The target was a bacterial response regulator, or one domain of it, from the family of proteins that relay signals in two-component systems. Its binding site was a short β-strand flanked by two helices, a partly hydrophobic surface with charged residues around the rim.

Target sequence: MAVDDSLITLKKIELLFQELNCEVTYQARTGREAVSAYATVRPDIVSMDISMPDMDGIEATKRIIKIDPKALIIMVTSHGQEQMVMDAIAAGAKGYVLKPVKQEKLQQVVNGIVKKYLSA

The starting binder was a 122-residue nanobody: QVQLVESGGGVVQAGGSLRLSCAASGSTFPIHFMAWYRQAPGNVRRLVAAIFMESGRTNYEDSVRGRFTISRDNAENTVSLQMNSLKPEDTAIYYCNVFEGPSGDYTGVLSWGQGTQVTVSS

The predicted pose of the binder on its target:
Amino acid sequence: MAVDDSLITLKKIELLFQELNCEVTYQARTGREAVSAYATVRPDIVSMDISMPDMDGIEATKRIIKIDPKALIIMVTSHGQEQMVMDAIAAGAKGYVLKPVKQEKLQQVVNGIVKKYLSA
Amino acid sequence: QVQLVESGGGVVQAGGSLRLSCAASGSTFPIHFMAWYRQAPGNVRRLVAAIFMESGRTNYEDSVRGRFTISRDNAENTVSLQMNSLKPEDTAIYYCNVFEGPSGDYTGVLSWGQGTQVTVSS
Repeated sequence: MAVDDSLITLKKIELLFQELNCEVTYQARTGREAVSAYATVRPDIVSMDISMPDMDGIEATKRIIKIDPKALIIMVTSHGQEQMVMDAIAAGAKGYVLKPVKQEKLQQVVNGIVKKYLSA
Repeated sequence: QVQLVESGGGVVQAGGSLRLSCAASGSTFPIHFMAWYRQAPGNVRRLVAAIFMESGRTNYEDSVRGRFTISRDNAENTVSLQMNSLKPEDTAIYYCNVFEGPSGDYTGVLSWGQGTQVTVSS
């Protein structure tokens, strides 16, 4: 699942995940849409932007973690402030990628998440 | 695969002191920061203190400022939290975390410890 209020960013994220042999099965444009869709979509990984109208990505992360404590959420955002990273971690995020999103950065975080949380 | 070993929790009377320790092992990337969070029953997990491993810069929650001190040992990838003048409201499960990543920006992956109970009795 990819979550961002920008259609251009959602398209870029979709293409980057395809290069990693990952399919984006759902695109949400708000945090509230992402929370509402999570249980039905059952994504392996969520790419979550922080700054969105209606519900921000930190609040959306908190709600998704309440639905599924094992949810694997990567923050993908332009916010690089130390306090924002700490707040995202407290909300339950498992990874953080600072924009602009490049394939090598996304690959490293995705591979780290897969190795740590999806390898049994 | 990074593993976190937390120690130093327990039961102490109000006004007492405890020292928490957390050692990170098995990290394959540089560690950007290590932190302590706490979660009281029925509440969300909140930041207590963080230390950035390269700069040594610290960040504290207002309620612990002046009472708690976070310190680091970069050679051992260990962080400690010295907790002084403990109050009953400091009672919580204390979680260590580590944020590691391959670059100088905040791109990376985090790991949490299992938590250690701190109980402050009056």

Residues are numbered sequentially along each chain, not by an antibody scheme. Every structure and binding outcome here was computed, and none was measured.

In the starting model, binder Phe33, Tyr37, Leu47, Ala50, Phe52 and Trp112 gathered around the target helix bearing Val85, Met86 and Ile89, while binder Arg57 paired with target Glu82. CDR3 ran alongside the target from Lys94 to Leu98, hydrogen-bonding to its backbone, and reached the second helix. Each variant was made from the best design so far, the incumbent, and compared with it.

L110A, applied to the starting binder, yielded a tighter predicted binder. Leu110, in CDR3, had rested against target Ile89 and Lys94. Alanine gave up the packing with Lys94 but kept the Ile89 contact and the main-chain hydrogen bonds to target Lys94 and Tyr117. No new contact explained the gain, though a smaller side chain may have let the paired backbones settle more easily. This variant became the incumbent.

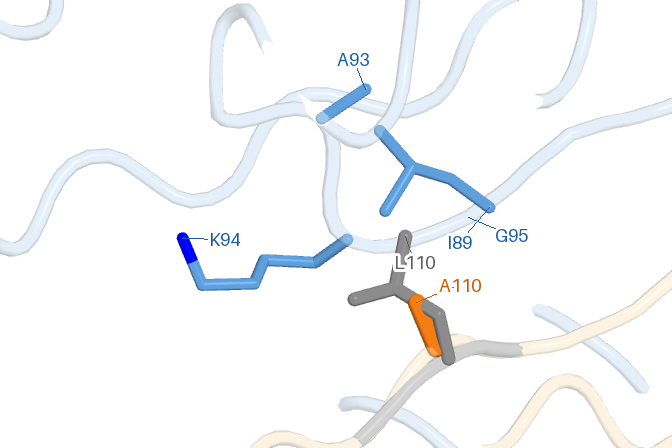
L110A is shown with the old side chain in gray, the new one in orange, and target Ile89, Ala93, Lys94 and Gly95 in blue. Dashes in these pictures mark polar contacts in a single prediction; the text follows the consensus of the predictions, so the two can differ.

After R57K/P102D/T107S/V109I, the binder was predicted to hold the target about as tightly as the incumbent did. In CDR2, Lys57 preserved the salt bridge to target Glu82. In CDR3, Asp102 traded contact with target Gln108 for a salt bridge to Lys105, Ser107 kept the hydrogen bond to the target's Leu98 backbone but left Val97, and Ile109 touched target Gly112 as well as Val109. The changes may have been minor or may have cancelled out, and none was retained.

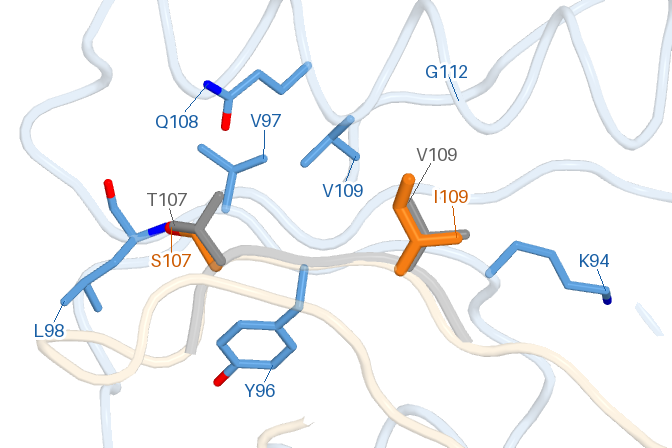
V109I and T107S are shown beside target Tyr96, Val97, Leu98, Val109 and Gly112.

T107S/V109L was examined next, and it enhanced predicted binding. Binder Ser107 again kept its bond to target Leu98 while losing Val97. Binder Leu109 reached target Val109, Gly112 and Ile113, where valine had met only the first. Elsewhere, binder Tyr106 left target Gly80, and binder Ala110 lost its bond to target Tyr117. Leucine's longer reach plausibly filled the hydrophobic space against the second helix, although neither edit was tested alone. Both were carried forward.

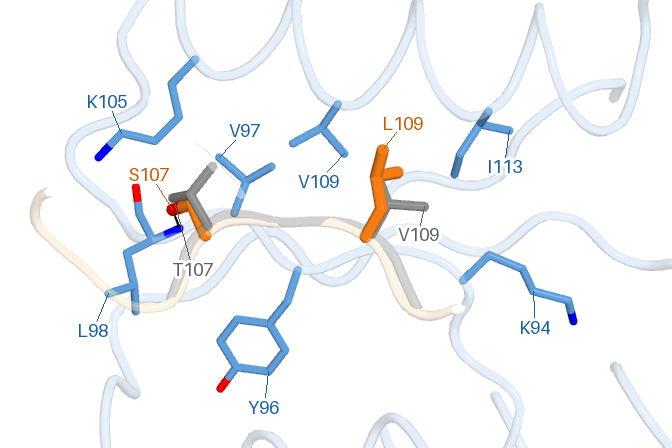
V109L and T107S are shown with target Val97, Leu98, Lys105, Val109 and Ile113.

The effect of R57H/N59Q/S107V/A110Y was a large drop in predicted binding. The complex could not be placed reliably, so the new contacts were unknown. In the incumbent, all four positions made polar links, to target Glu82, Gln83, Leu98 and Lys94 respectively. Valine has no hydroxyl to replace serine's, and histidine is shorter than arginine and usually uncharged, but blame could not be assigned. The incumbent stood.

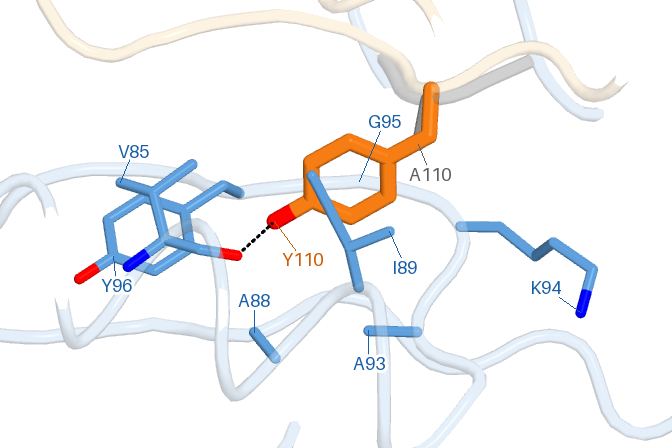
A110Y is shown among target Ile89, Ala93, Lys94, Gly95 and Tyr96.

When F29L/F99Y was introduced, predicted binding declined. In CDR1, Phe29 had lain against target Gln108, which leucine only grazed. In CDR3, Tyr99 covered target Val85, Ile89 and Tyr96 just as phenylalanine had. These small contact differences did not clearly explain the loss or tie it to either edit, and the pair was set aside.

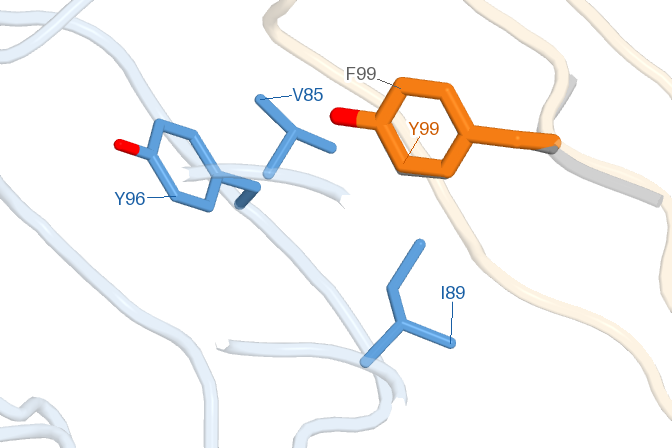
F99Y is shown with target Val85, Ile89 and Tyr96.

F29A/F52L/R57Q/L109A sharply reduced predicted affinity. Binder Ala29 lost target Gln108, Leu52 kept target Glu82 but lost Met86, and Gln57 offered nothing in place of the salt bridge. Binder Ala109 merely brushed the target where leucine had nestled against the helix. Binder Tyr106 also lost its hydrogen bond to target Glu82, although Ala110 regained its bond to target Tyr117. Thinning several parts of the interface at once was the likely cause, and the variant was dropped.

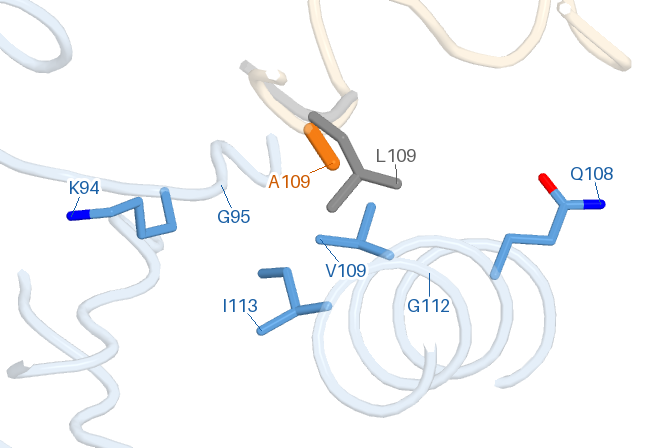
L109A is shown with target Lys94, Gly95, Val109, Gly112 and Ile113.

F33Q, applied alone, yielded a looser predicted binder. The CDR1 phenyl ring had spanned target Val85, Met86 and Ile89, whereas glutamine made only glancing contact with Met86. A restored contact between binder Tyr106 and target Gly80 did not compensate. A flexible, polar amide appeared to be a poor cover for this hydrophobic helix face, so Phe33 stayed.

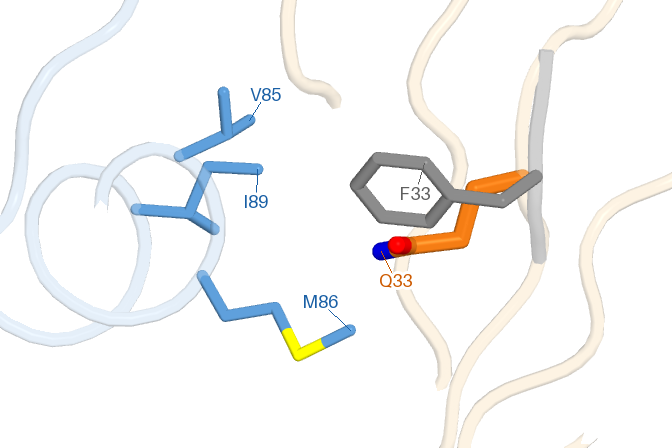
F33Q is shown against target Val85, Met86 and Ile89.

After T28D, the binder's modelled grip was about the same as the incumbent's. Thr28 in CDR1 had made no lasting contact, and aspartate formed a salt bridge with target Lys115. Meanwhile, the hydrogen bond from binder Ser111 to target Lys116 disappeared. One polar link may have offset the other, and salt bridges at a rim often add little because water competes for both charges. The incumbent was unchanged.

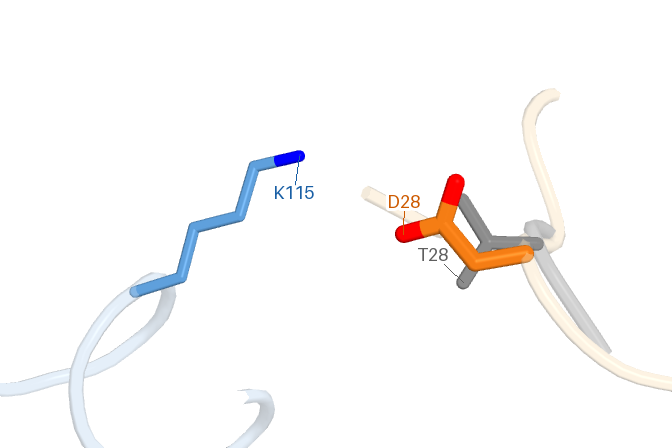
T28D is shown with target Lys115.

F29L/P102D came next and left predicted binding essentially unaffected. Binder Leu29 maintained contact with target Gln108 this time. Binder Asp102, replacing a proline that had scarcely met the target, formed a salt bridge with target Lys105. However, binder Asp105 lost both its own bridge to that lysine and its contact with target Leu98, and binder Phe33 slipped off target Val85. The new acid seemed to take over an existing interaction instead of adding one. Neither edit was kept.

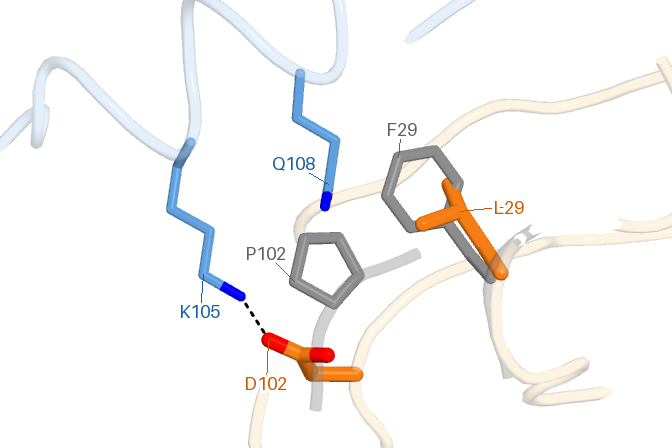
F29L and P102D are shown with target Lys105 and Gln108.

With A50I/Y106L, predicted engagement fell far below the incumbent's. No dependable pose emerged from which to read new contacts. Ala50 in CDR2 had sat against target Met86, and Tyr106 in CDR3 had lain on target Glu82 and Val85, hydrogen-bonding to the former. Isoleucine might have crowded the methionine, or leucine might have fitted poorly in the tyrosine's place, but the pair could not distinguish these explanations. It was discarded.

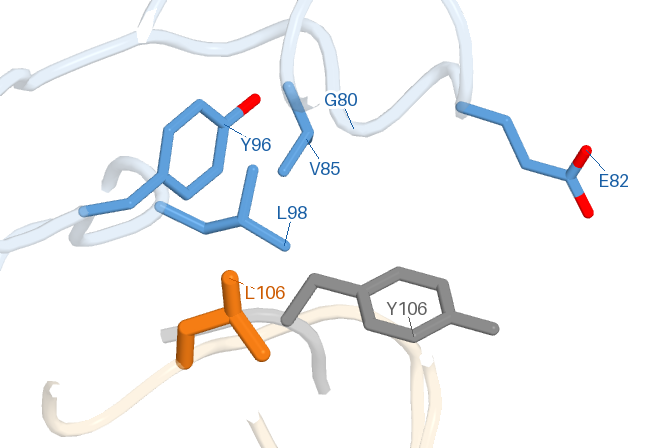
Y106L is shown with target Gly80, Glu82, Val85, Tyr96 and Leu98.

When Y106A was introduced, predicted binding held steady. Alanine surrendered the hydrogen bond and the packing with target Glu82 and Val85, touching Gly80 instead. The tyrosine therefore seemed to contribute little on balance, despite its contacts. This suggested that the preceding loss arose from adding isoleucine or leucine more than from removing the ring. The incumbent remained in place.

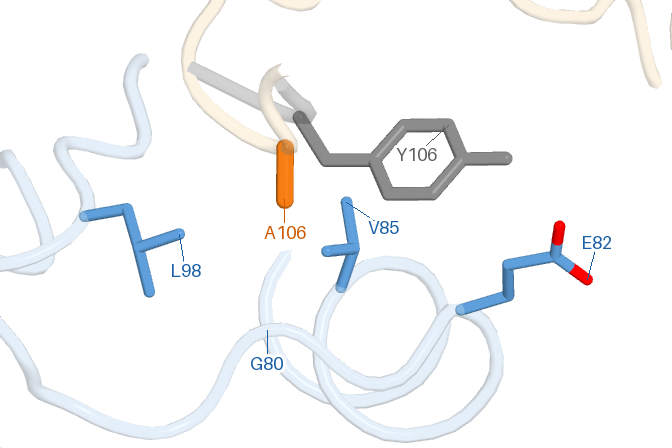
Y106A is shown with target Gly80, Glu82, Val85 and Leu98.

F33S/R57K/F99R/D105E greatly lowered computed affinity. Neither binder Ser33 nor Lys57 kept a stable contact. Binder Arg99 formed a salt bridge with target Glu82 and still met Ile89 and Tyr96, but no longer Val85. Binder Glu105 touched target Lys105 without a salt bridge and left Leu98. Replacing two aromatic rings with polar side chains over the hydrophobic patch probably hurt, though the other edits may have contributed. The set was rejected.

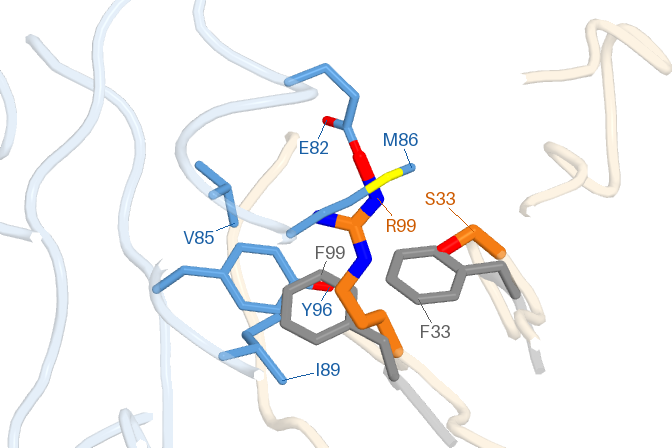
F99R and F33S are shown with target Glu82, Val85, Met86, Ile89 and Tyr96.

F33H/F99L/P102M/S107P yielded a much looser predicted binder. Binder His33 retained only target Met86, and Leu99 lost target Val85. Binder Met102 now lay against target Glu82, Val85 and Tyr96, while Pro107 met target Gln108 and Val109 and made no bond to Leu98. Binder Asp105 lost its Leu98 contact and exchanged its salt bridge to target Lys105 for a main-chain bond, and binder Tyr106 lost its bond to target Glu82. CDR3 had apparently rearranged, with new contacts that did not repay the old. None of the edits was adopted.

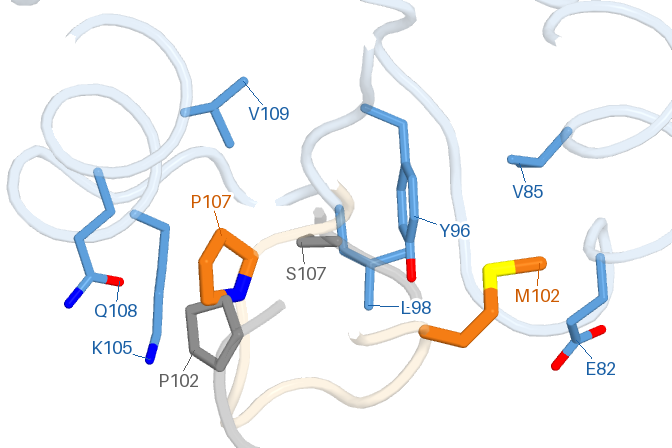
S107P and P102M are shown with target Glu82, Val85, Tyr96, Leu98, Gln108 and Val109.

After D105Q, the binder was expected to hold the target more loosely than the incumbent did. Asp105 in CDR3 had leaned on target Leu98 and paired with Lys105, but neutral glutamine only skimmed the lysine. This single edit suggested that a short, negatively charged side chain suited that edge of the site, and the aspartate was retained.

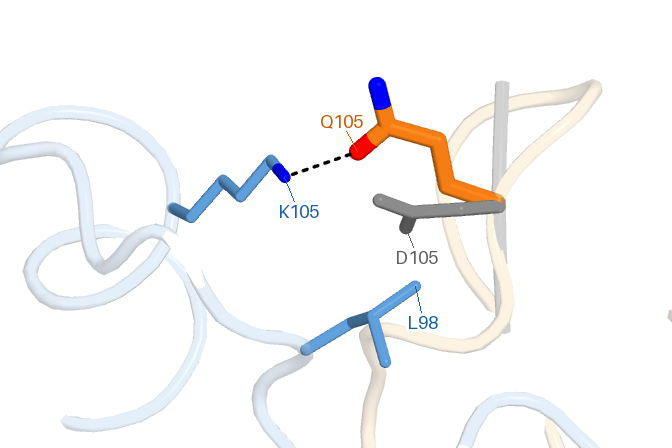
D105Q is shown with target Leu98 and Lys105.

T28D/N97V/F99Y/Y106A was then examined, and it strengthened predicted binding. Binder Asp28 paired with target Lys115, and binder Val97, at the base of CDR3, touched target Ile89 as lightly as asparagine had. Binder Tyr99 preserved the packing on target Val85, Ile89 and Tyr96, while Ala106 traded target Glu82 and Val85 for Gly80. T28D and Y106A had each been neutral alone, and F99Y had belonged to a losing pair. The gain might have come from N97V or from the combination, which the contacts did not resolve. All four edits entered the incumbent.

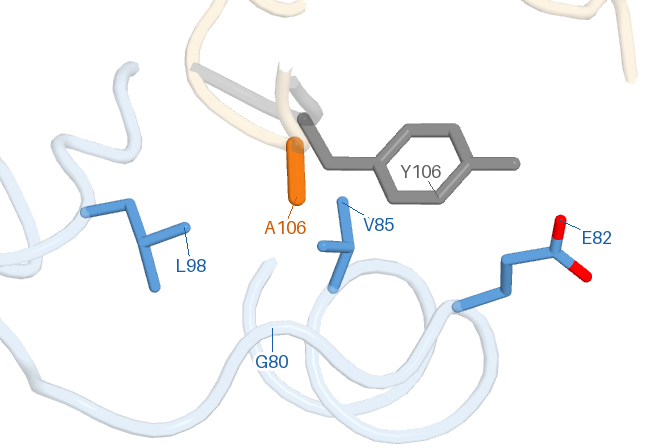
Y106A, one of the four edits, is shown with target Gly80, Glu82, Val85 and Leu98.

The effect of S107L was a steep fall in predicted binding. Binder Ser107 had touched target Lys105 and hydrogen-bonded to the Leu98 backbone. Leucine packed more widely, against target Val97, Lys105 and Val109, but lost that bond. Binder Phe29 and Asp105 also parted from target Gln108 and Leu98 respectively. A small hydroxyl side chain apparently pinned the loop in a way that hydrophobic bulk could not, so serine stayed.

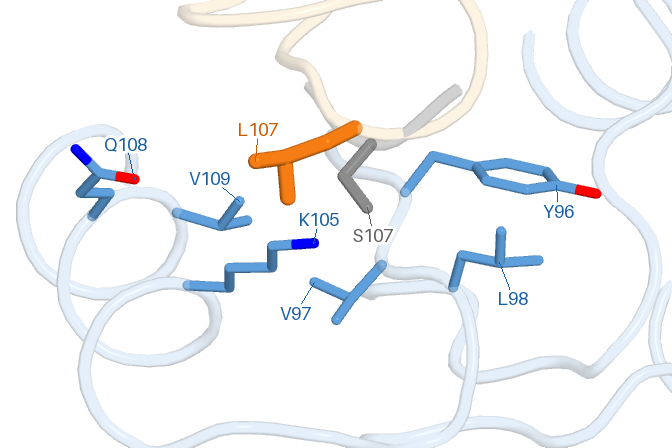
S107L is shown with target Val97, Leu98, Lys105, Gln108 and Val109.

When S107Y/G108A was introduced, predicted binding declined severely. The pose shifted, with binder Tyr107 taking over the main-chain bond to target Tyr96 from Gly108, and binder Ala108 meeting target Val109. New contacts arose along the first helix, but binder Gln1 and Asp28 lost target Lys115, and binder Phe33 lost target Val85. Added bulk at either edited position may have pushed CDR3 out of register with the target strand. The variant was not kept.

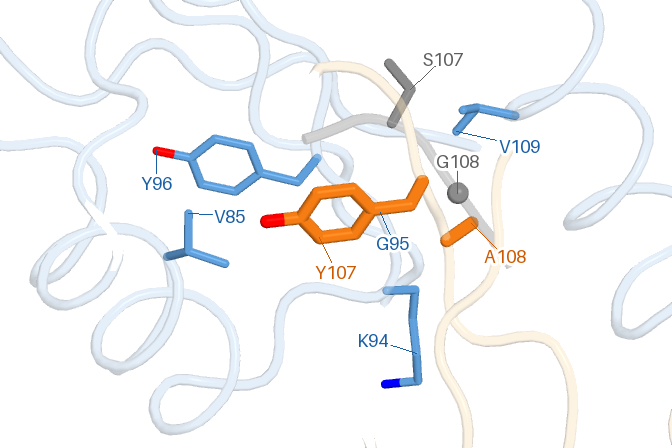
S107Y/G108A is shown with the old binder laid onto the new pose, beside target Val85, Lys94, Gly95, Tyr96 and Val109.

The best design overall carried T28D/N97V/F99Y/Y106A/T107S/V109L/L110A. It was predicted to bind far better than the start, with a confidently modelled interface.

Final sequence: QVQLVESGGGVVQAGGSLRLSCAASGSDFPIHFMAWYRQAPGNVRRLVAAIFMESGRTNYEDSVRGRFTISRDNAENTVSLQMNSLKPEDTAIYYCVVYEGPSGDASGLASWGQGTQVTVSS

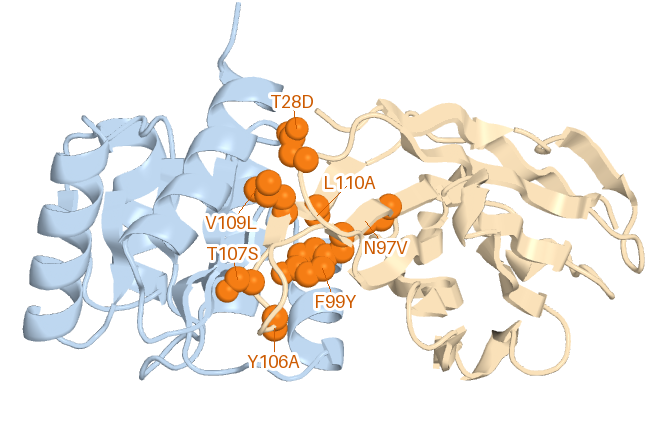
The whole final complex is shown with the target in pale blue, the binder in pale orange, and side chains that differ from the start as orange spheres.

Taken together, the predictions favored a CDR3 held in register along the target strand, with binder Ser107 bonded to the target's Leu98 backbone and the main chain of Gly108 and Ala110 paired with target Tyr96 and Lys94. Alanine was preferred to leucine at binder position 110, and leucine at 109, which arrived together with Ser107, reached into the second helix. Over target Val85, Met86 and Ile89, the best models kept aromatic cover from binder Phe33, Phe52 and a ring at 99, with the evidence most direct for Phe33. At the rim they favored binder Asp105 opposite target Lys105 and retained Arg57 opposite target Glu82, although that arginine was never tested alone.

Binder Tyr106 appeared dispensable, and new rim salt bridges did not reliably improve predicted binding. The predictions argued against polar replacements for Phe33, neutralizing Asp105, and trading the small hydroxyl side chain at 107 for bulk. On the weaker evidence of combined edits, they also discouraged enlarging binder Ala50 or Gly108 and trimming Leu109.